The target is the lipoprotein-releasing system ATP-binding protein LolD.

Target sequence: MIKLEGITKSFGSLQVLKGIDLEINKGEIVSIVGPSGAGKTTLLQIMGTLDEPDAGTVAIDGTVVSRMKEKELSAFRNKNIGFVFQFHQLLPEFTALENVMIPAFIAGVSSKEANERAMEILAFMGLTDRASHKPNELSGGEKQRVAVARALINHPAVILADEPSGSLDTHNKEDLHQLFFDLRDRLGQTFVIVTHDEGLAKITDRTVHMVDGTIKKD

Starting minibinder sequence: MSEEARRDLREIIELLEVLGKPLPYLRDLHSFVKEYGKEFDPRLLKYLNRSLKKRKVEHDAYMKEHGHQ

Co-folded model of the target and the binder:
Amino acid sequence: MIKLEGITKSFGSLQVLKGIDLEINKGEIVSIVGPSGAGKTTLLQIMGTLDEPDAGTVAIDGTVVSRMKEKELSAFRNKNIGFVFQFHQLLPEFTALENVMIPAFIAGVSSKEANERAMEILAFMGLTDRASHKPNELSGGEKQRVAVARALINHPAVILADEPSGSLDTHNKEDLHQLFFDLRDRLGQTFVIVTHDEGLAKITDRTVHMVDGTIKKD
Amino acid sequence: MSEEARRDLREIIELLEVLGKPLPYLRDLHSFVKEYGKEFDPRLLKYLNRSLKKRKVEHDAYMKEHGHQ
């Protein structure tokens, strides 16, 4: 599914990733944990093709993406990788439905098909009655669910999440976590989640521990 | 395309260059608009420009609140 081999990354004289080997299986929910500065966000960005590794390879569903040029990479990312961040960052004048549809338009999906997919996903999210609402009419939890729907619209190989519940209260956090497991159980969706939430990390299929730019060995 | 649509397209590309750096879907939208934006319905360009301007205001307010002054 996802394979990282020998991934290194430095910023000037600071080496952040020191040779990462990691394989993510289809249908897995994997958490990545570790202290601040361990390289978790950098690893997620390289896995998501938002930054280039200095050395090593990234392959997603057998496609080596670490050598693609930006135009080809942007198209691949749009179709194959969904992202969820701590802050939803929805377009404020677009409705929930319109926000969810954006990646499908980029992928060349017809307006009719994009609308149908988006409504189906919003129904799964419990947001059918909110589809025509703009972000300022939605709760923080609802906005984050819209962001998850946006990440799903192109049926990506993986959703990469960076602290996805970090801005939510306890109730909304638990609801969001349950949504991830429902999506995995019902749709087979693969997730890689960077998180400080120990409760979430304990219940994911696998927990990857990072320290000082490496994956911790026992 | 009309002068208004050309202005909206130019402004959209400028806004997405800034707003797309941290956000993958906007980074991908930036590339898409640069290639195909001249073919967009002028009403879509106007609507998108308005929304990105509001997003920019929110972005700037967030940066100020979280110590990026």
């Amino acid at each position: 599914m996802i394979k990282l081999e020998g991934i290194t990354k430095s910023f000037g004289s600071l080496q952040v990733l020191k040779g990462i080997d990691l394989e993510i299986n289809k249908g897995e929910i994997v958490s990545i944990v570790g202290p601040s500065g361990a390289g978790k966000t950098t690893l997620l960005q390289i896995m998501g093709t938002l930054d280039e590794p200095d050395a090593g390879t990234v392959a997603i569903d057998g496609t080596v993406v670490s050598r693609m040029k930006e135009k080809e990479l942007s198209a691949f990312r749009n179709k194959n990788i969904g992202f969820v961040f701590q802050f939803h960052q929805l377009l404020p004048e677009f409705t929930a439905l319109e926000n969810v549809m954006i990646p499908a338009f980029i992928a060349g999906v017809s307006s009719k098909e994009a609308n149908e997919r988006a409504m189906e996903i919003l129904a799964f999210m419990g947001l059918t009655d909110r589809a025509s609402h703009k972000p300022n009419e939605l709760s923080g939890g609802e906005k984050q669910r819209v962001a998850v729907a946006r990440a799903l619209i192109n049926h990506p190989a993986v959703i990469l999440a960076d602290e996805p519940s970090g801005s939510l209260d306890t109730h909304n956090k638990e609801d969001l976590h349950q949504l991830f497991f429902d999506l995995r159980d019902r749709l087979g969706q693969t997730f890689v989640i960077v998180t400080h939430d120990e409760g979430l990390a304990k219940i994911t299929d696998r927990t990857v521990h990072m320290v000082d730019g490496t994956i911790k060995k026992d | 395309m009309s002068e208004e649509a050309r202005r909206d397209l130019r402004e959209i590309i400028e806004l997405l260059e800034v707003l797309g750096k941290p956000l993958p879907y906007l980074r991908d939208l930036h590339s898409f608009v640069k290639e195909y934006g001249k073919e967009f319905d002028p009403r879509l360009l106007k609507y998108l420009n308005r929304s990105l301007k509001k997003r920019k205001v929110e972005h700037d307010a967030y940066m100020k609140e979280h110590g990026h002054q």

All structures and changes in binding described here are computed, not measured.

## Design 1: Arg55 to Trp

Arg55, in binder helix 3, hydrogen-bonds to target Gln89. Were the binder to carry Trp here, how would it fare?

Prediction: Likely on par with the starting binder, which remains the parent. Trp lies against target Gln89, Leu91 and Pro92, but the hydrogen bond goes and binder Tyr25 rearranges its contacts. Gains and losses may cancel.

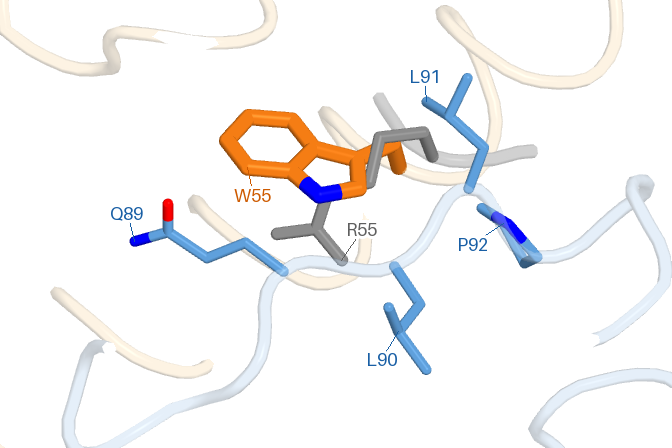
Arg55 to Trp, with the old side chain gray, the new one orange, and target Gln89, Leu90, Leu91 and Pro92 blue. The close-ups each come from a single predicted structure, whose polar contacts are dashed; a bond that most other predictions lack is treated as absent in the text.

## Design 2: Leu29 to Met and Arg55 to Leu

Leu29, in binder helix 2, touches target Ile106, while binder Arg55 hydrogen-bonds to target Gln89. Is the double substitution predicted to bind more strongly?

Prediction: Yes, it appears to, and it becomes the parent. Met29 reaches target Ile102 as well as Ile106, and Leu55 rests against target Gln89 and Pro92. Added nonpolar packing may help, though neither substitution can be credited alone.

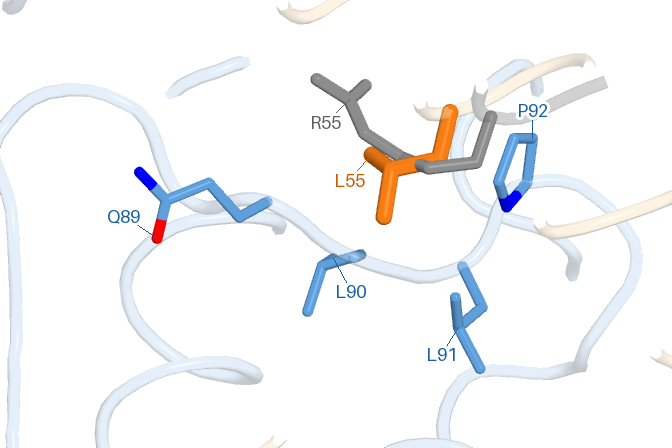
Arg55 to Leu, beside target Gln89, Leu90, Leu91 and Pro92.

## Design 3: Gln69 to Arg

Gln69, at the binder's tail, makes no lasting contact with the target. What is the verdict on Arg?

Prediction: Neutral, so the parent stays. Arg finds no stable partner either. Binder Tyr62 now touches target Gln86, without evident benefit.

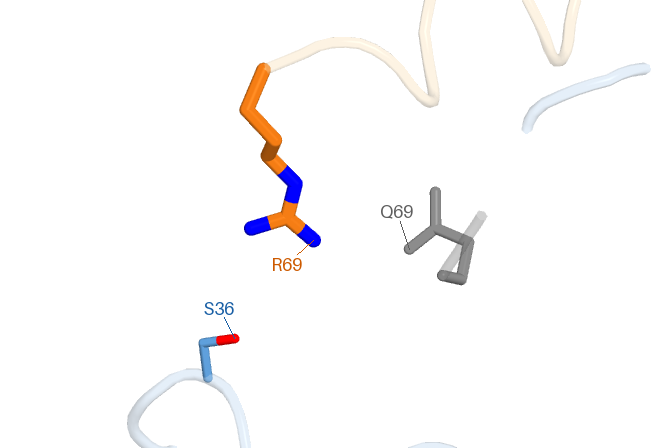
Gln69 to Arg, with target Ser36 and the parent overlaid on the new pose.

## Design 4: Tyr47 to Lys

Tyr47, in binder helix 3, lies against target Glu93 and Phe94 and hydrogen-bonds to the Glu93 backbone. With Lys, do we lose predicted affinity?

Prediction: No, we gain it, and Lys47 is carried forward. It loses the hydrogen bond but keeps both neighbors and adds a salt bridge to target Glu98, a plausible source of the gain. Binder Leu44 and Arg50 also gain packing against target Phe94 and Glu93, respectively, while binder Leu55 leaves target Pro92.

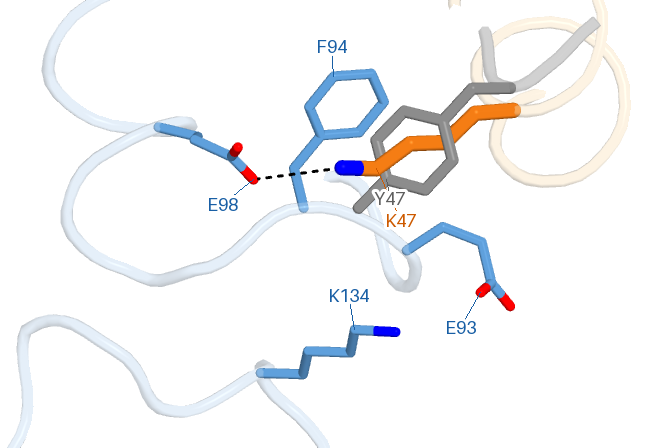
Tyr47 to Lys, among target Glu93, Phe94, Glu98 and Lys134.

## Design 5: Arg27 to Asp

Arg27, in binder helix 2, rests on target Leu50 and hydrogen-bonds to its backbone, close to the like charge of target Arg77. With Asp, does the binder hold on any differently?

Prediction: Yes, its modelled hold is far weaker, and the parent stays. Asp forms a salt bridge with target Arg77 but gives up both Leu50 interactions. Reaching Leu50 apparently matters more than matching the nearby charge.

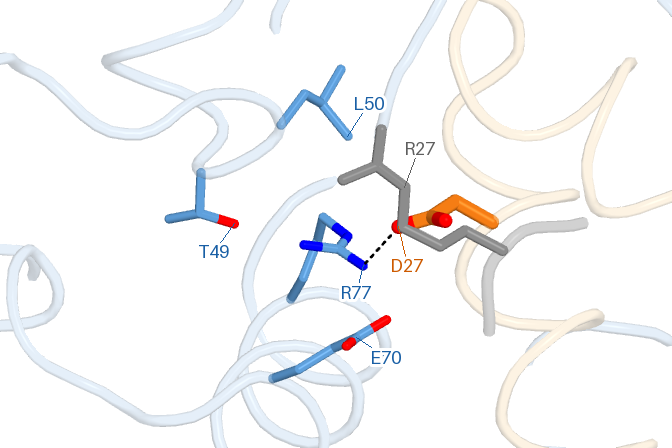
Arg27 to Asp, with target Thr49, Leu50, Glu70 and Arg77.

## Design 6: Leu44 to Phe

Leu44, in binder helix 3, touches target Phe94. Does Phe improve complementarity?

Prediction: No, computed binding is about the same, so Leu stays. The ring meets the same target residue and finds no additional partner.

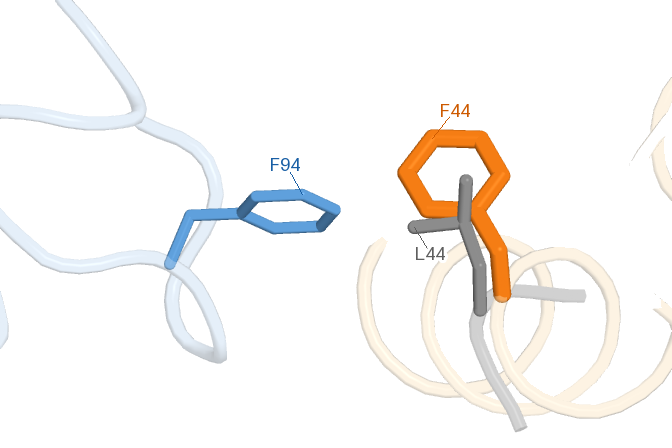
Leu44 to Phe, beside target Phe94.

## Design 7: Leu48 to Phe

One helical turn along, binder Leu48 also meets target Phe94. How would a binder with Phe here fare?

Prediction: Likely worse than the parent, which is kept. Phe touches target Leu91 as well as Phe94, so the contacts alone do not explain the loss. The rigid ring may fit this space poorly.

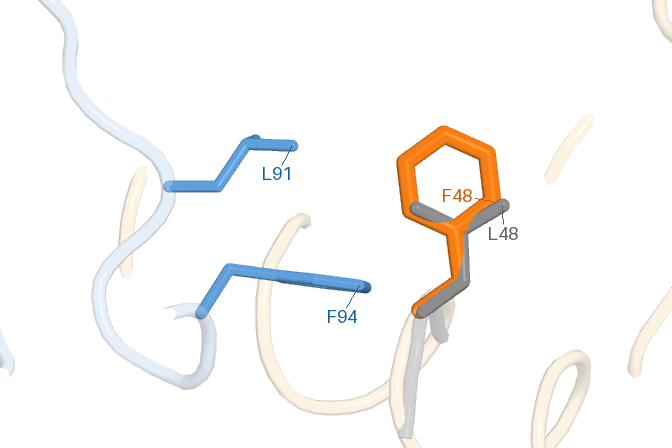
Leu48 to Phe, with target Leu91 and Phe94.

## Design 8: Met29 to Ser

Binder Met29 sits against target Ile102 and Ile106. Is the Ser variant predicted to bind more strongly?

Prediction: No, it appears to bind far more weakly, and Met stays. Ser only grazes target Ile106 and is probably too short and polar to cover this hydrophobic patch.

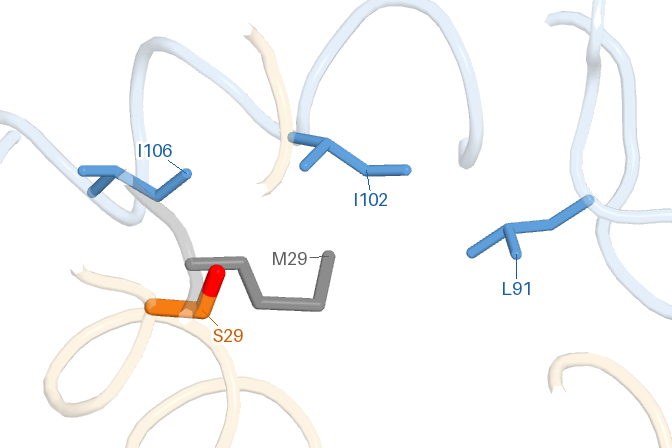
Met29 to Ser, with target Leu91, Ile102 and Ile106.

## Design 9: Ser51 to Met

Ser51, in binder helix 3, nestles against target Glu93 and Phe94 and hydrogen-bonds to the Glu93 backbone. What is the verdict on Met?

Prediction: Strongly detrimental, so Ser stays. The modelled complex is too uncertain for its contacts to be read. Met lacks the hydroxyl and may be too large for such a close approach.

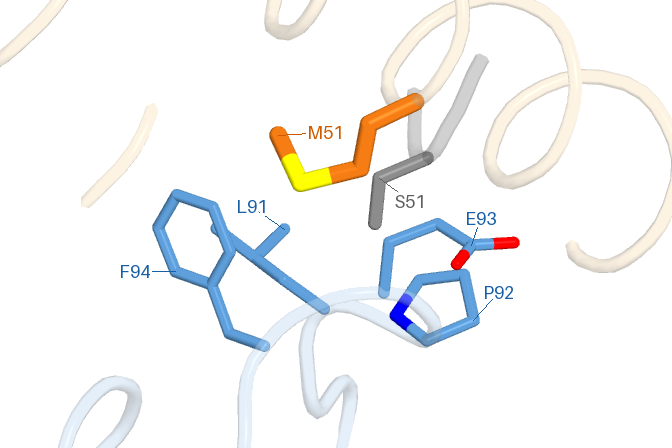
Ser51 to Met, with target Leu91, Pro92, Glu93 and Phe94.

## Design 10: Phe32 to Trp

Phe32, in binder helix 2, leans on target Ile106. If we substitute Trp, do we lose predicted affinity?

Prediction: No, it is roughly maintained, and the parent stays. The larger ring also reaches target Phe105, but that contact seems to add little.

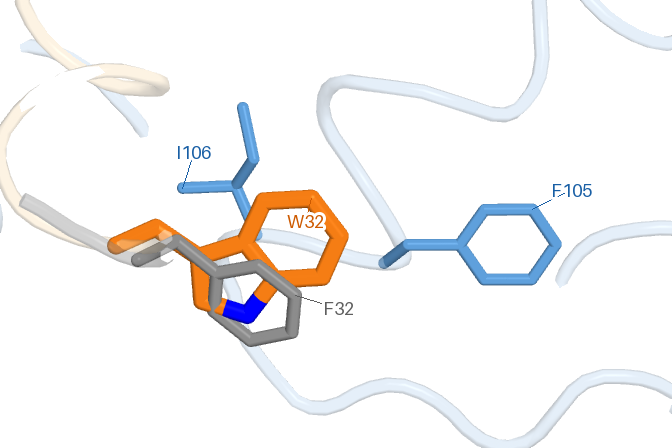
Phe32 to Trp, beside target Phe105 and Ile106.

## Design 11: Phe32 to His and Lys47 to Phe

Binder Phe32 touches target Ile106, while binder Lys47 meets target Glu93 and Phe94 and pairs with Glu98. With both substitutions, does the binder hold on any differently?

Prediction: Yes, its modelled hold weakens, and neither is kept. His32 and Phe47 retain their packing partners, but the salt bridge disappears, as does packing by binder Leu44 and Arg50. Losing the charge pair is a plausible cause, though the more polar His may contribute.

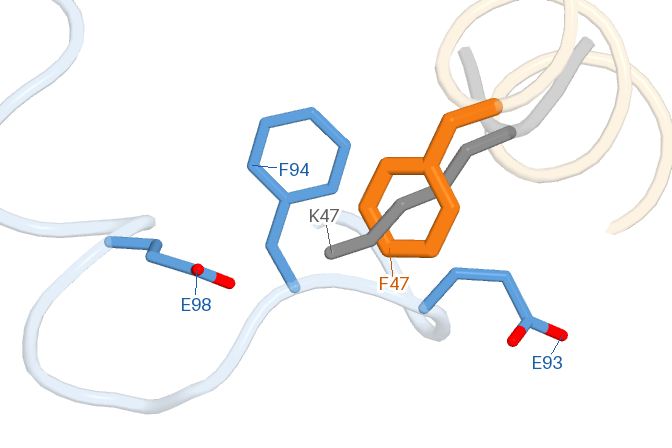
Lys47 to Phe, with target Glu93, Phe94 and Glu98.

## Design 12: Leu23 to Ile

Leu23, in the binder loop before helix 2, touches target Gln89. Does Ile improve complementarity?

Prediction: Yes, computed binding improves, and this design becomes the parent. Ile touches the same residue, so the contacts offer no explanation. Its branching near the backbone might steady the loop.

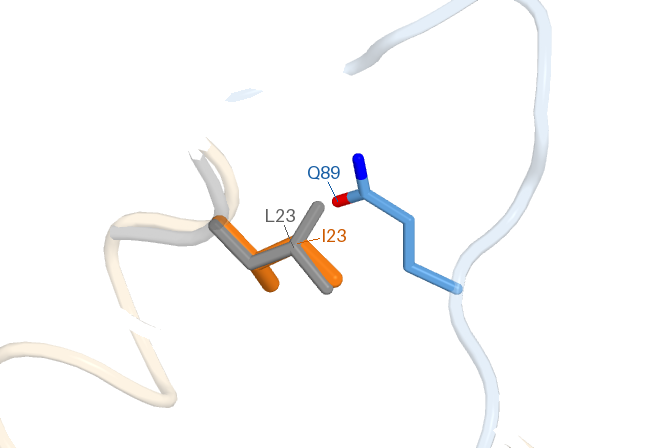
Leu23 to Ile, beside target Gln89.

## Design 13: Glu35 to Gln

Glu35, in binder helix 2, only brushes target Lys71 in the parent. Were it Gln, how would the binder fare?

Prediction: Likely on par with the parent, which stays. Gln makes no persistent contact, suggesting that the charge here contributes little.

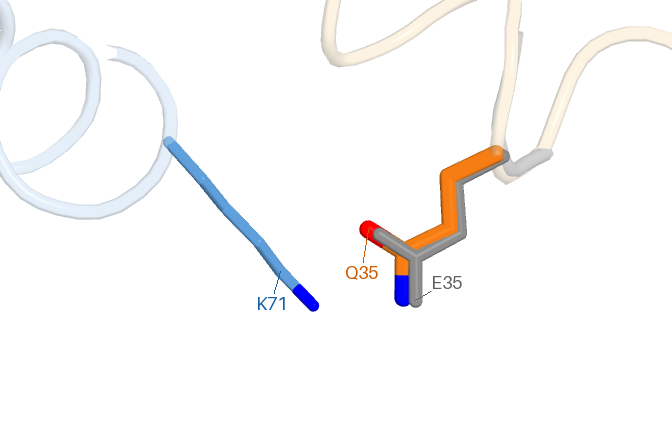
Glu35 to Gln, with target Lys71.

## Design 14: Arg50 to Asn

Arg50, in binder helix 3, lies against target Glu93 and forms a salt bridge with it. Is the Asn variant predicted to bind more strongly?

Prediction: No, it appears comparable, and Arg stays. Asn scarcely reaches target Glu93. The bridge may be dispensable because binder Lys54 also pairs with that residue.

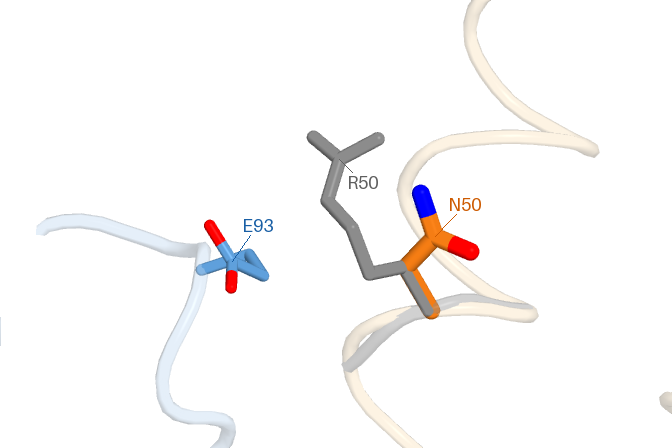
Arg50 to Asn, with target Glu93.

## Design 15: Leu48 to Met

Binder Leu48 rests against target Phe94. What is the verdict on Met?

Prediction: Neutral, so Leu stays. Met preserves the contact, and its flexible chain may fit where the Phe ring of design 7 fits less well.

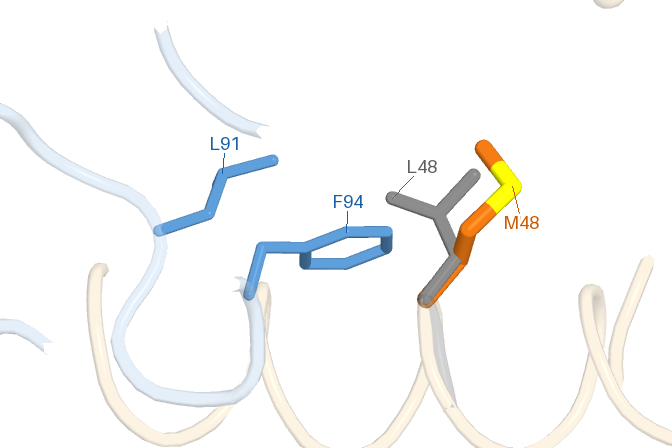
Leu48 to Met, with target Leu91 and Phe94.

## Design 16: Asp28 to Ala

Asp28, in binder helix 2, hydrogen-bonds to target Ser74, forms a salt bridge with target Arg77, and touches target Asn78 and Ile106. With Ala, do we lose predicted affinity?

Prediction: Yes, it falls sharply, and Asp stays. Ala only skims target Leu50 and Arg77, and the binder shifts. Its Pro24 leaves target Leu50 and Phe83, while its Tyr25 rearranges against target Phe85 and Gln89. The carboxylate probably helps position the helix.

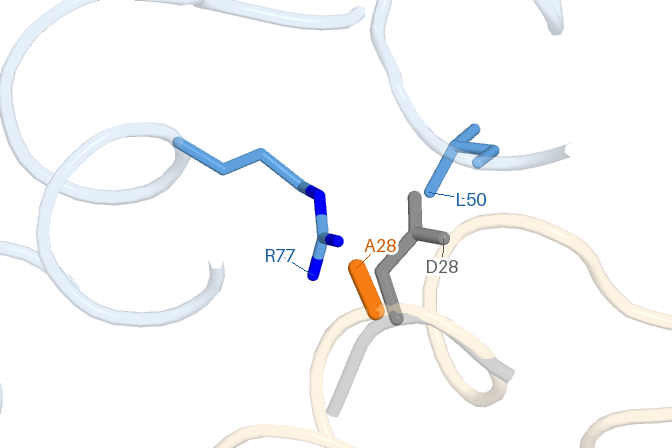
Asp28 to Ala, with target Leu50 and Arg77 and the parent overlaid on the new pose.

## What the target wants from a binder

Design 12 is the best overall and is predicted to bind far better than the starting binder. It carries Leu23 to Ile, Leu29 to Met, Tyr47 to Lys and Arg55 to Leu.

Its sequence: MSEEARRDLREIIELLEVLGKPIPYLRDMHSFVKEYGKEFDPRLLKKLNRSLKKLKVEHDAYMKEHGHQ

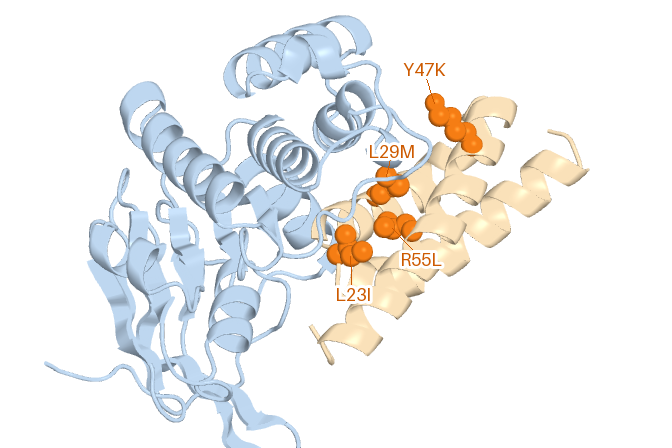
The final complex, with the target pale blue, the binder pale orange and the substituted side chains as orange spheres.

Around binder helix 2, the predictions favor Ile at 23, Arg at 27 to reach target Leu50, Asp at 28 to engage target Ser74 and Arg77, and a long nonpolar side chain at 29 against target Ile102. Binder Pro24 covers target Leu50, Phe83 and Phe85, and binder Tyr25 hydrogen-bonds to target Gln89 and Arg150, though neither position is varied here.

On helix 3, they favor Lys at 47 near target Glu98, Leu or Met at 48 against target Phe94, and a small hydrogen-bonding Ser at 51 beside the target's Glu93 backbone. Leu at 55 is supported only together with Met29. Binder positions 32, 35, 44, 50 and 69 tolerate the single substitutions tried.

The predictions argue against Asp at 27, Ala at 28, Ser at 29, Phe at 48, Met at 51, and His32 combined with Phe47. An extra contact from a larger ring does not by itself improve predicted binding.